Scientist: The target is a putative peptidoglycan binding protein from Rhodothalassium salexigens, possibly just one domain of it: MPRLATLSAHAKGLALCACLAFVAPSAAGFSDADGRFAVKGAGNMACSEFQETLGEKSVQFGVYAGWVAGYVTGLNQAETETYDLMGWHSVTSLLLAVDAYCSRVEDRPFHQAVGQVVALMGNDRLTAFSPSVTLGEGGEAVSVYAETVRRIKQKLKQRGFYDGAVNTEYDAATSEAIKAVQEQAQLRPTGLPDQPTLTALFLVD

The starting binder is a nanobody, numbered sequentially along its chain rather than by an antibody scheme: EVQLVESGGGLVQAGGSLRLSCVASGIGYRPYYMAWYRQPPGNERDWVATIELFDTYIADSVKGRFTVSRDNAKNTLYLQMNSLEPEDTATYYCWDISNRIWGQGTLVTVSS

Predicted complex (target, then binder):
């Protein structure tokens, strides 16, 4: 109590409630004692309602995108050794994976589909801070983590497209190697690591 | 199983227009990442246009003459080709990027 109050008074504007003063922390306190938890906002909507928003940049699509971004942000804060659970995946890429999942199952709450997709996306997380870099210009520009650039170069080298140093610099040789991957995968030959390119590089042999 | 069927090809005079269609079929199929390629006689397939969830991209060689669009209700991808030139003569294919599926192709012949 005094420590929390002292911290709140010092920080000003930090609101802490009695729900923060826990005994014994059991490590695994997810949900209530019966495994129940409240789902907020768009998480309660049906998969089918979400799917109706795809294909147009609308306020309704934005509601689902915002929900997923918030959900992943919460996981990033709660999971140990996790800076970004999504790694190289974009929010839009995650939403398309949720759409694919929703199409294969009986209609269900959006939050359940998101949870399944996040659990299945594998171990691409960043375990430590990485700055972002912007590659390319204008409408072709791509923003990725510097660590993702390093992982791109590592994967390109493993697959025989790249022979240079594995670092965080997106150099001309890296761009040419990406073009070769794009051409082989029948993608736009931009030399930039957009989401379809990263999918072809990291998930498809 | 997902299938892509192109249509709308044919013979057209230089300066003319055609609209190609690519109808996607399959249970639960949503073709959000799609492309058009073309294969001129005796050559390899060349990228023409891509449509993503919200954005479209057109190859420099046809920019300003071709546009790509989608009708989600019909699961149909379109390529509108205007101001056609003899060098646009090719078999045009649609390509599903996510599922890596080609259509069968539709032939476009542009006469001078």
């Amino acid at each position: 109590m005094p420590r929390l109050a002292t911290l709140s008074a010092h920080a000003k504007g930090l609101a802490l409630c009695a729900c923060l003063a826990f005994v014994a922390p059991s490590a695994a306190g997810f949900s209530d004692a019966d495994g129940r938890f409240a789902v907020k906002g768009a998480g309660n909507m049906a998969c089918s309602e979400f799917q109706e928003t795809l294909g147009e940049k609308s306020v309704q699509f934005g509601v689902y995108a915002g929900w997923v971004a918030g959900y992943v942000t919460g996981l990033n804060q709660a999971e140990t050794e996790t800076y970004d659970l999504m790694g190289w995946h974009s929010v839009t890429s995650l939403l398309l994976a949720v759409d694919a999942y929703c199409s294969r199952v009986e209609d269900r709450p959006f939050h359940q589909a998101v949870g399944q997709v996040v659990a299945l996306m594998g171990n691409d997380r960043l375990t430590a801070f990485s700055p972002s870099v912007t590659l390319g210009e204008g409408g072709e520009a791509v923003s990725v983590y510097a660590e993702t650039v390093r992982r791109i170069k590592q994967k390109l080298k493993q697959r025989g497209f790249y022979d240079g140093a594995v670092n965080t610099e997106y150099d001309a040789a890296t761009s040419e190697a990406i073009k070769a991957v794009q051409e082989q995968a029948q993608l736009r030959p931009t030399g930039l690591p957009d989401q379809p390119t990263l999918t072809a590089l990291f998930l498809v042999d | 199983e997902v299938q892509l069927v192109e249509s709308g090809g044919g013979l057209v005079q230089a300066g003319g227009s055609l609209r190609l269609s690519c109808v996607a079929s399959g249970i639960g199929y949503r073709p959000y990442y799609m492309a058009w390629y073309r294969q001129p006689p005796g050559n390899e397939r060349d990228w023409v246009a891509t449509i993503e969830l919200f954005d479209t991209y057109i190859a420099d060689s046809v920019k300003g003459r071709f546009t790509v669009s989608r009708d989600n209700a019909k699961n149909t991808l379109y390529l509108q080709m205007n101001s056609l030139e003899p060098e646009d003569t090719a078999t045009y294919y649609c390509w599903d990027i996510s599922n890596r599926i080609w259509g069968q192709g539709t032939l476009v012949t542009v006469s001078s």

How does it sit?

Colleague: Every structure here is computed, and every verdict on binding comes from a prediction of interface quality, not a measurement. The binder spans two patches. Its Tyr32, Leu53 and Phe54 cover a largely helical surface around target Leu54, Phe61 and Leu96. Its framework residues Tyr37, Trp47 and Trp102, with Trp95 and Ile97 in CDR3, meet the target loop from Gln186 to Pro189.

Scientist: What does the first candidate, Y57F/I97L, do?

Colleague: It ranks far higher and becomes the incumbent. In CDR2, Phe57 keeps the tyrosine's contact with target Arg188 but leaves Glu140. In CDR3, Leu97 rests on target Leu187, as isoleucine did. Elsewhere, binder Arg30 gains a salt bridge to Asp99, and binder Tyr33 trades Leu96 for Leu187 and a hydrogen bond to the Arg188 backbone. The interface seems to settle differently, though neither mutation can be credited alone.

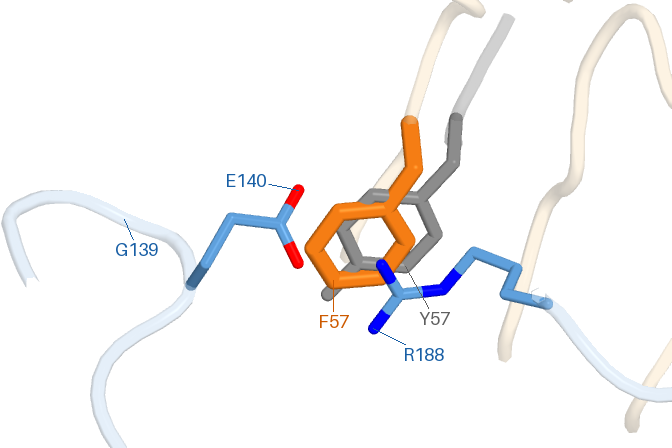
Y57F near target Glu140 and Arg188, with the old side chain gray, the new one orange and target residues blue. These views use one predicted model apiece and draw its polar contacts as dashes; the description keeps to bonds found in a majority of the models.

Scientist: And T50W/F54N, both in CDR2?

Colleague: Computed binding goes down, so the incumbent stays. Trp50 adds target Leu187 to the threonine's Arg188 contact. But where Phe54 lay against target Glu56, Lys57 and Phe61, the small, polar Asn54 only grazes Lys57. Binder Tyr33 also loses its new contacts. These losses may outweigh the gains, which include a salt bridge from binder Glu52 to Arg188.

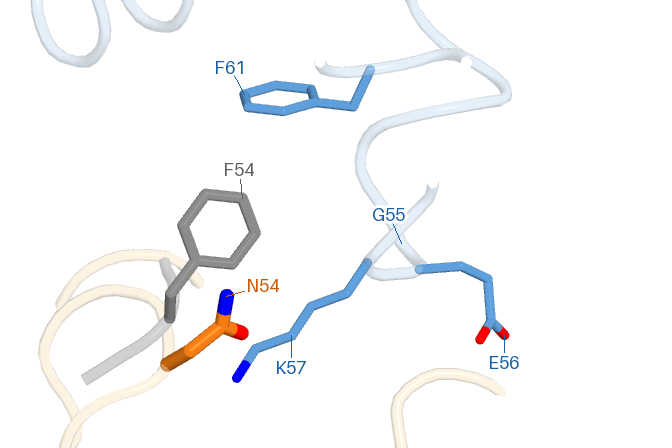
F54N beside target Gly55, Glu56, Lys57 and Phe61.

Scientist: What about E52Y, in the same loop?

Colleague: That ranks higher and is carried forward. Glu52 put a negative charge near target Asp194, whereas Tyr52 lies against Leu96 and Pro196. Relieving repulsion and covering nonpolar surface probably both help. Binder framework Asn72 also picks up a hydrogen bond to the backbone of target Gly55.

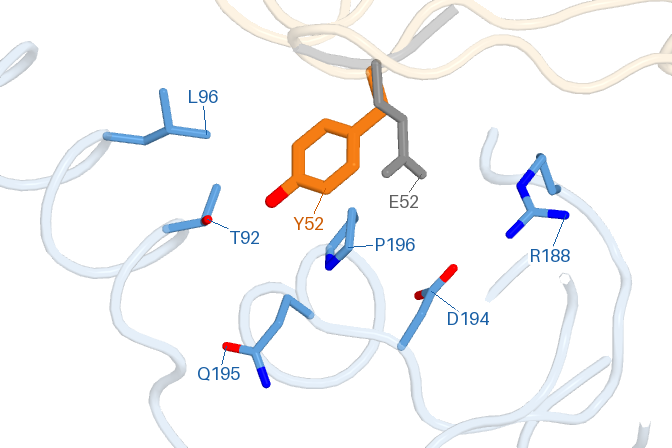
E52Y among target Leu96, Asp194, Gln195 and Pro196.

Scientist: How does G28K/L53F compare?

Colleague: Computed binding goes up, making this the incumbent. In CDR1, Gly28 had no stable contact and Lys28 merely brushes target Ser103. In CDR2, Leu53 touched only target Phe61 by this stage, while Phe53 reaches Leu54, Phe61, Thr92 and Leu96. A broad ring suits that mostly hydrophobic patch, so it is the likelier contributor, though the mutations come together.

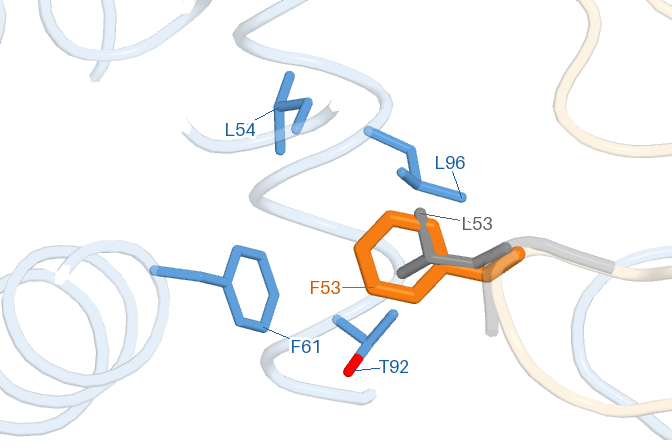
L53F among target Leu54, Phe61, Thr92 and Leu96.

Scientist: Next is Y29L, in CDR1.

Colleague: The candidate ranks lower. Tyr29 leans on target Arg104, and Leu29 finds no lasting partner. Binder Arg30 also slips off target Leu54. New contacts from binder Pro31, Tyr32 and Phe54 apparently don't compensate.

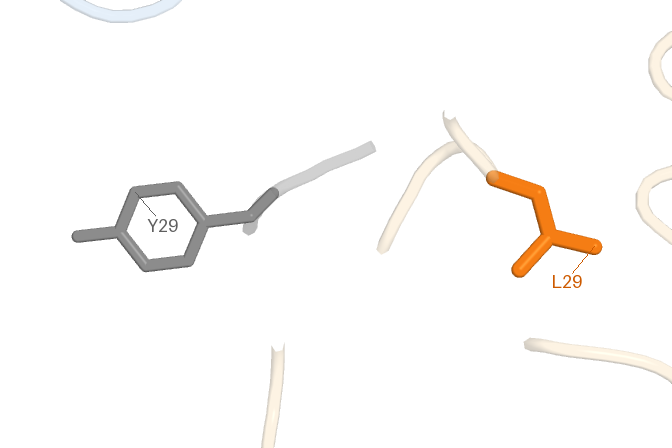
Y29L, with the old binder laid onto the new pose and no target residue close enough to draw.

Scientist: And Y29F at that position?

Colleague: Again, computed binding goes down. Phe29 also fails to hold target Arg104, and binder Tyr32 loses its packing against Asp99. A ring alone is evidently not enough, which suggests that tyrosine's hydroxyl matters, through polarity or reach.

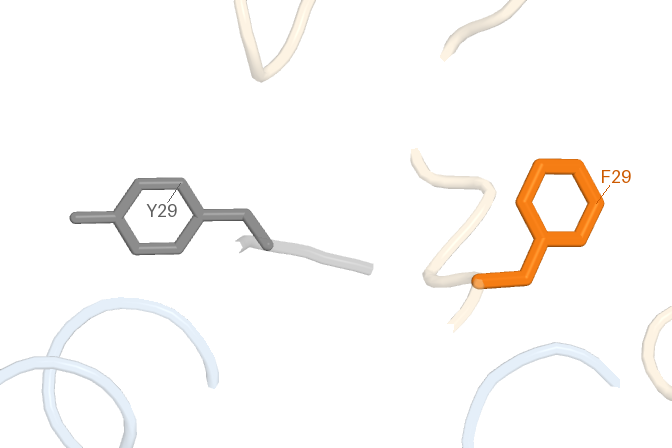
Y29F, with the old binder superimposed on the new pose and no target residue near enough to show.

Scientist: What happens with Y52M/W95S?

Colleague: It ranks far lower, and no reliable binding arrangement emerges. In the incumbent, Tyr52 covers target Leu96, Gln195 and Pro196, while Trp95 lies against Gln186 and hydrogen-bonds to its backbone. Serine can't replace that large ring, and methionine is narrower than tyrosine. Either loss could be responsible.

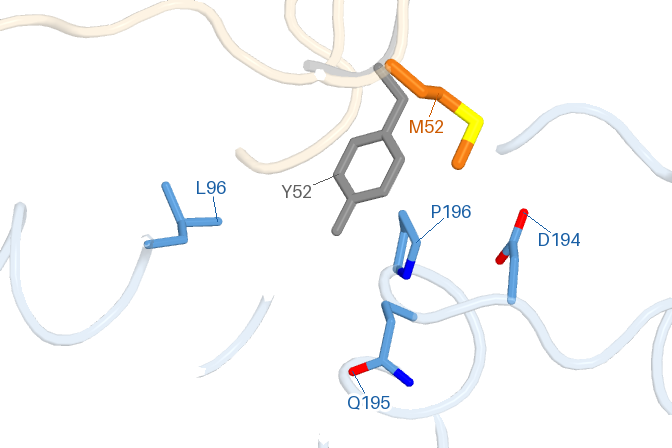
Y52M near target Leu96, Asp194, Gln195 and Pro196.

Scientist: Y52E/F57Y restores two starting residues. Where does it land?

Colleague: Far lower than the incumbent. Glu52 keeps target Pro196 but gives up Leu96 and Gln195, and again sits near the like-charged Asp194. Tyr57 regains Glu140 alongside Arg188. The drop agrees with the earlier E52Y result, but the share due to position 57 is unknown.

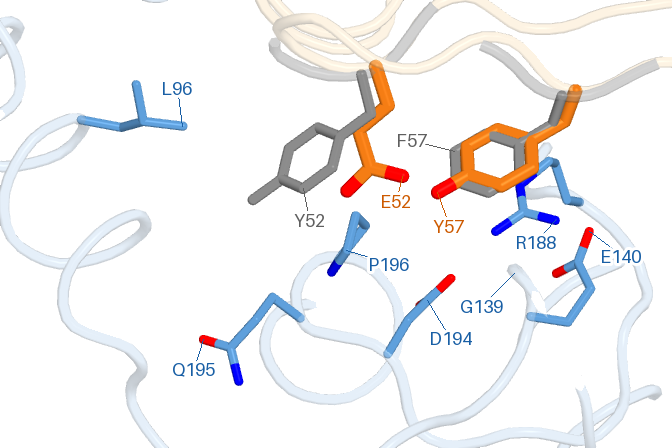
Y52E/F57Y with target Leu96, Glu140, Arg188, Asp194 and Pro196.

Scientist: What does F53G do?

Colleague: Computed binding goes down sharply. Phe53 fits among target Leu54, Phe61, Thr92 and Leu96, whereas glycine scarcely meets Leu96. Binder Phe54 shifts onto Leu54 and Phe61, but binder Tyr32 loses its hold on Asp99. This single mutation shows that position 53 matters, probably by filling the patch and steadying its neighbours.

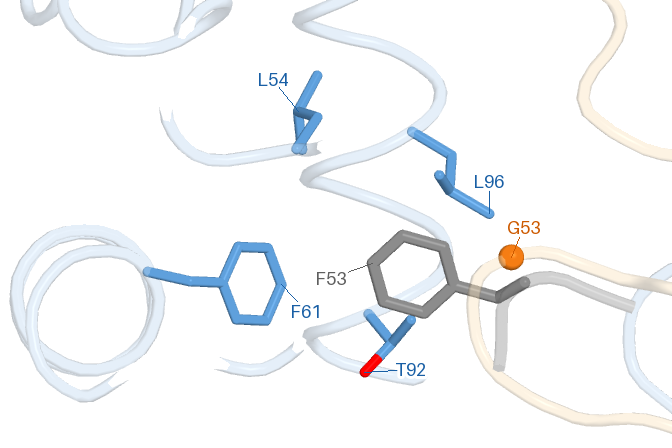
F53G beside target Leu54, Phe61, Thr92 and Leu96.

Scientist: And R30G/Y32D, both in CDR1?

Colleague: This one ranks far lower, with no dependable pose to inspect. Arg30 supplied a salt bridge to target Asp99, a hydrogen bond to the Gln51 backbone and contact with Leu54. Tyr32 covered Leu96 and hydrogen-bonded to Asp99. Glycine removes the positive charge and aspartate brings a negative one, plausibly a poor match for Asp99.

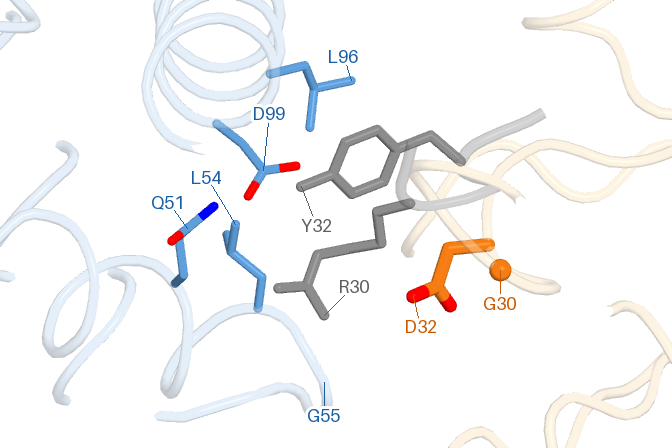
R30G/Y32D laid onto the earlier design's pose, near target Gln51, Leu54, Leu96 and Asp99.

Scientist: How about T50L?

Colleague: It ranks lower. Leu50 touches target Arg188 just as threonine does, while binder Tyr52 loses Gln195 and binder Phe54 swaps Gly55 for Phe61. The larger, hydroxyl-free side chain may nudge CDR2 without finding a new partner.

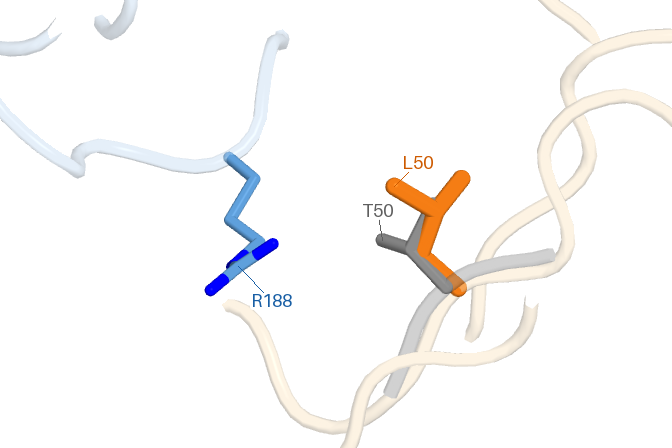
T50L next to target Arg188.

Scientist: What comes of Y29F/Y52W?

Colleague: Computed binding goes down. Phe29 again lets go of target Arg104. Trp52 keeps the tyrosine's partners and adds target Thr92. Since Y29F already ranks lower alone, tryptophan may be tolerated, but it doesn't rescue this candidate.

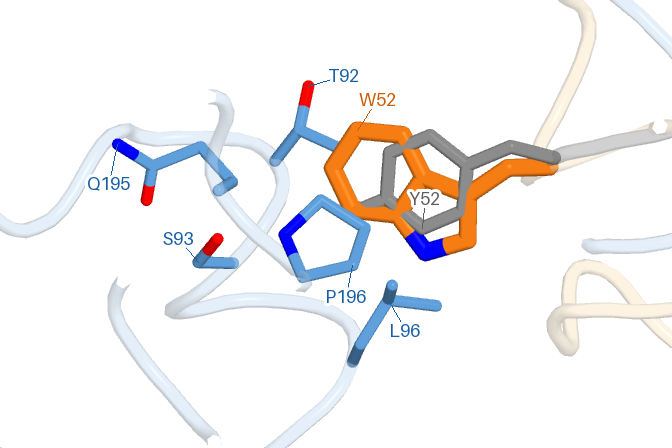
Y52W among target Thr92, Leu96, Gln195 and Pro196.

Scientist: And R30Q/F54W?

Colleague: The pair ranks lower. Neutral Gln30 only skims target Leu54 and Gly55, giving up the arginine's salt bridge and backbone hydrogen bond. Trp54 keeps Glu56 and Lys57 and exchanges Gly55 for Phe61, while binder Tyr52 and Phe53 both shed contacts. Lost charge pairing or added bulk could explain it.

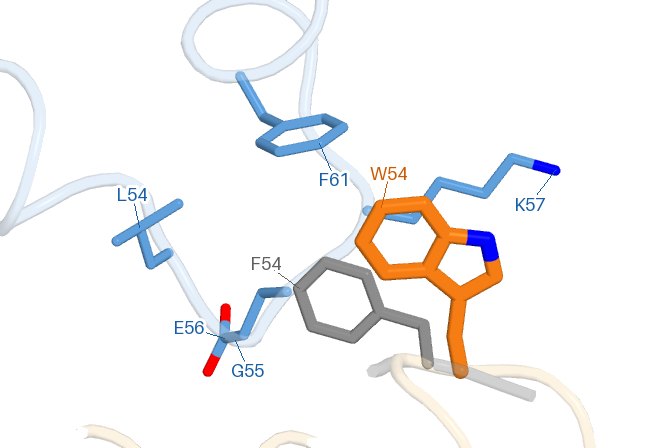
F54W beside target Gly55, Glu56, Lys57 and Phe61.

Scientist: What about Y32I/Y33W, neighbours in CDR1?

Colleague: Computed binding goes down steeply, and the complex can't be modelled with confidence. Isoleucine can't make Tyr32's hydrogen bond to target Asp99. Tyr33 sat against target Leu187 and Pro196 and bonded to the Arg188 backbone, which a bulkier ring with a differently placed donor may not reproduce. Their effects can't be separated.

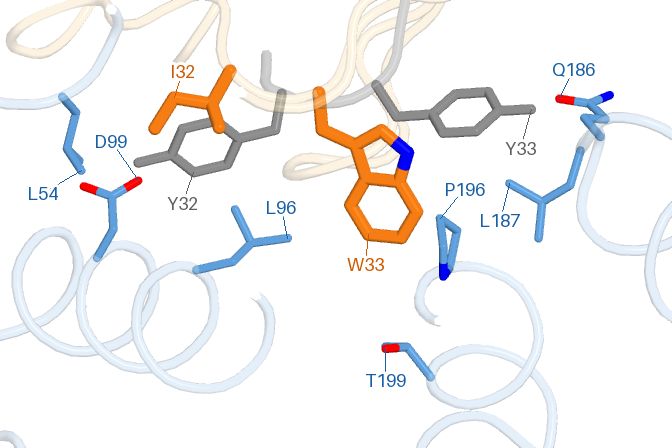
Y32I/Y33W near target Leu96, Asp99, Leu187 and Pro196.

Scientist: How does F54W/F57M fare?

Colleague: It ranks far lower. Trp54 again trades target Gly55 for Phe61, and Met57 still touches Arg188, so the contacts don't explain so large a drop. Perhaps a flat ring suits arginine better than flexible methionine does, but neither mutation appears alone.

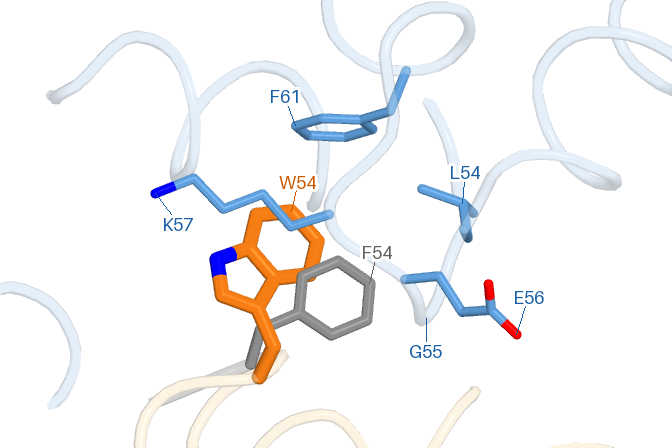
F54W with target Leu54, Gly55, Glu56, Lys57 and Phe61.

Scientist: And T50I?

Colleague: There is a large fall in computed binding. Ile50 keeps the contact with target Arg188 and binder Phe54 gains Phe61, which leaves the fall unexplained. Isoleucine branches as threonine does, so, taken with leucine, it points to threonine's small size or its hydroxyl as the useful feature.

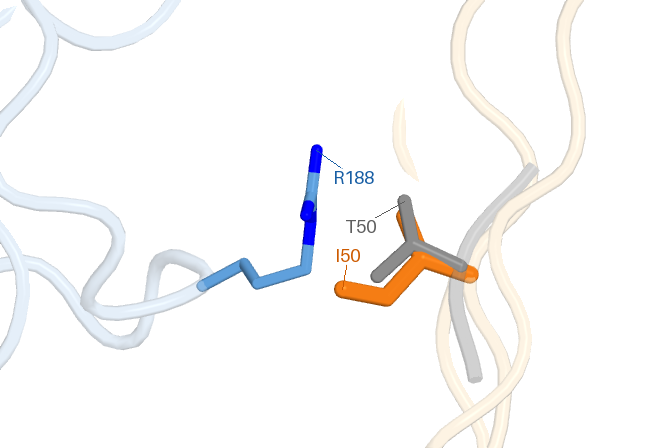
T50I next to target Arg188.

Scientist: Which design is best overall?

Colleague: The one carrying G28K/E52Y/L53F/Y57F/I97L. It ranks far higher than the start, and its interface is predicted with confidence.

Its sequence is: EVQLVESGGGLVQAGGSLRLSCVASGIKYRPYYMAWYRQPPGNERDWVATIYFFDTFIADSVKGRFTVSRDNAKNTLYLQMNSLEPEDTATYYCWDLSNRIWGQGTLVTVSS

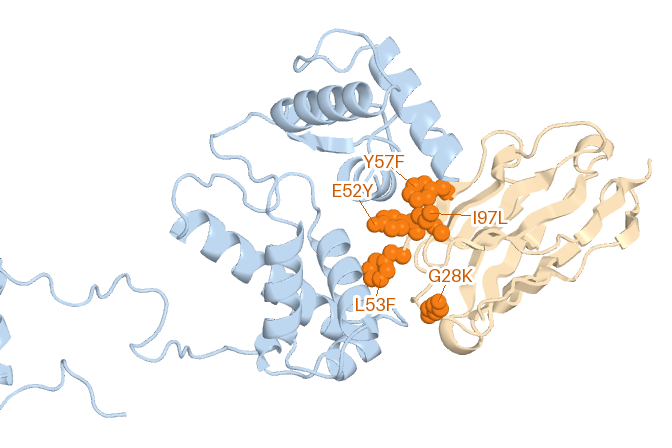
The whole final complex, with the target pale blue, the binder pale orange and side chains that differ from the start as orange spheres.

Scientist: So what does this target want from a binder?

Colleague: The predictions favor aromatic side chains in CDR2: Tyr52 over target Leu96 and Pro196, and Phe53 in the patch around Leu54 and Phe61. Phe54 along Gly55 to Lys57 and Phe57 against Arg188 also look suitable, though they change only in paired mutations. Position 50 does best as a small, polar threonine.

In CDR1 they favor tyrosine at 29 for target Arg104 and, less cleanly isolated, a positive Arg30 and a hydrogen-bonding Tyr32 for Asp99, with Tyr33 reaching the Arg188 backbone. The target's Gln186 to Pro189 loop is held by binder Tyr37, Trp47, Trp95, Leu97 and Trp102, though the framework residues among them are untested.

They disfavor a negative charge at 52 near target Asp194, glycine at 53, larger hydrophobic residues at 50, and leucine or phenylalanine at 29. An added contact is no guarantee either, since binder Phe54 gains target Phe61 in several candidates that rank lower.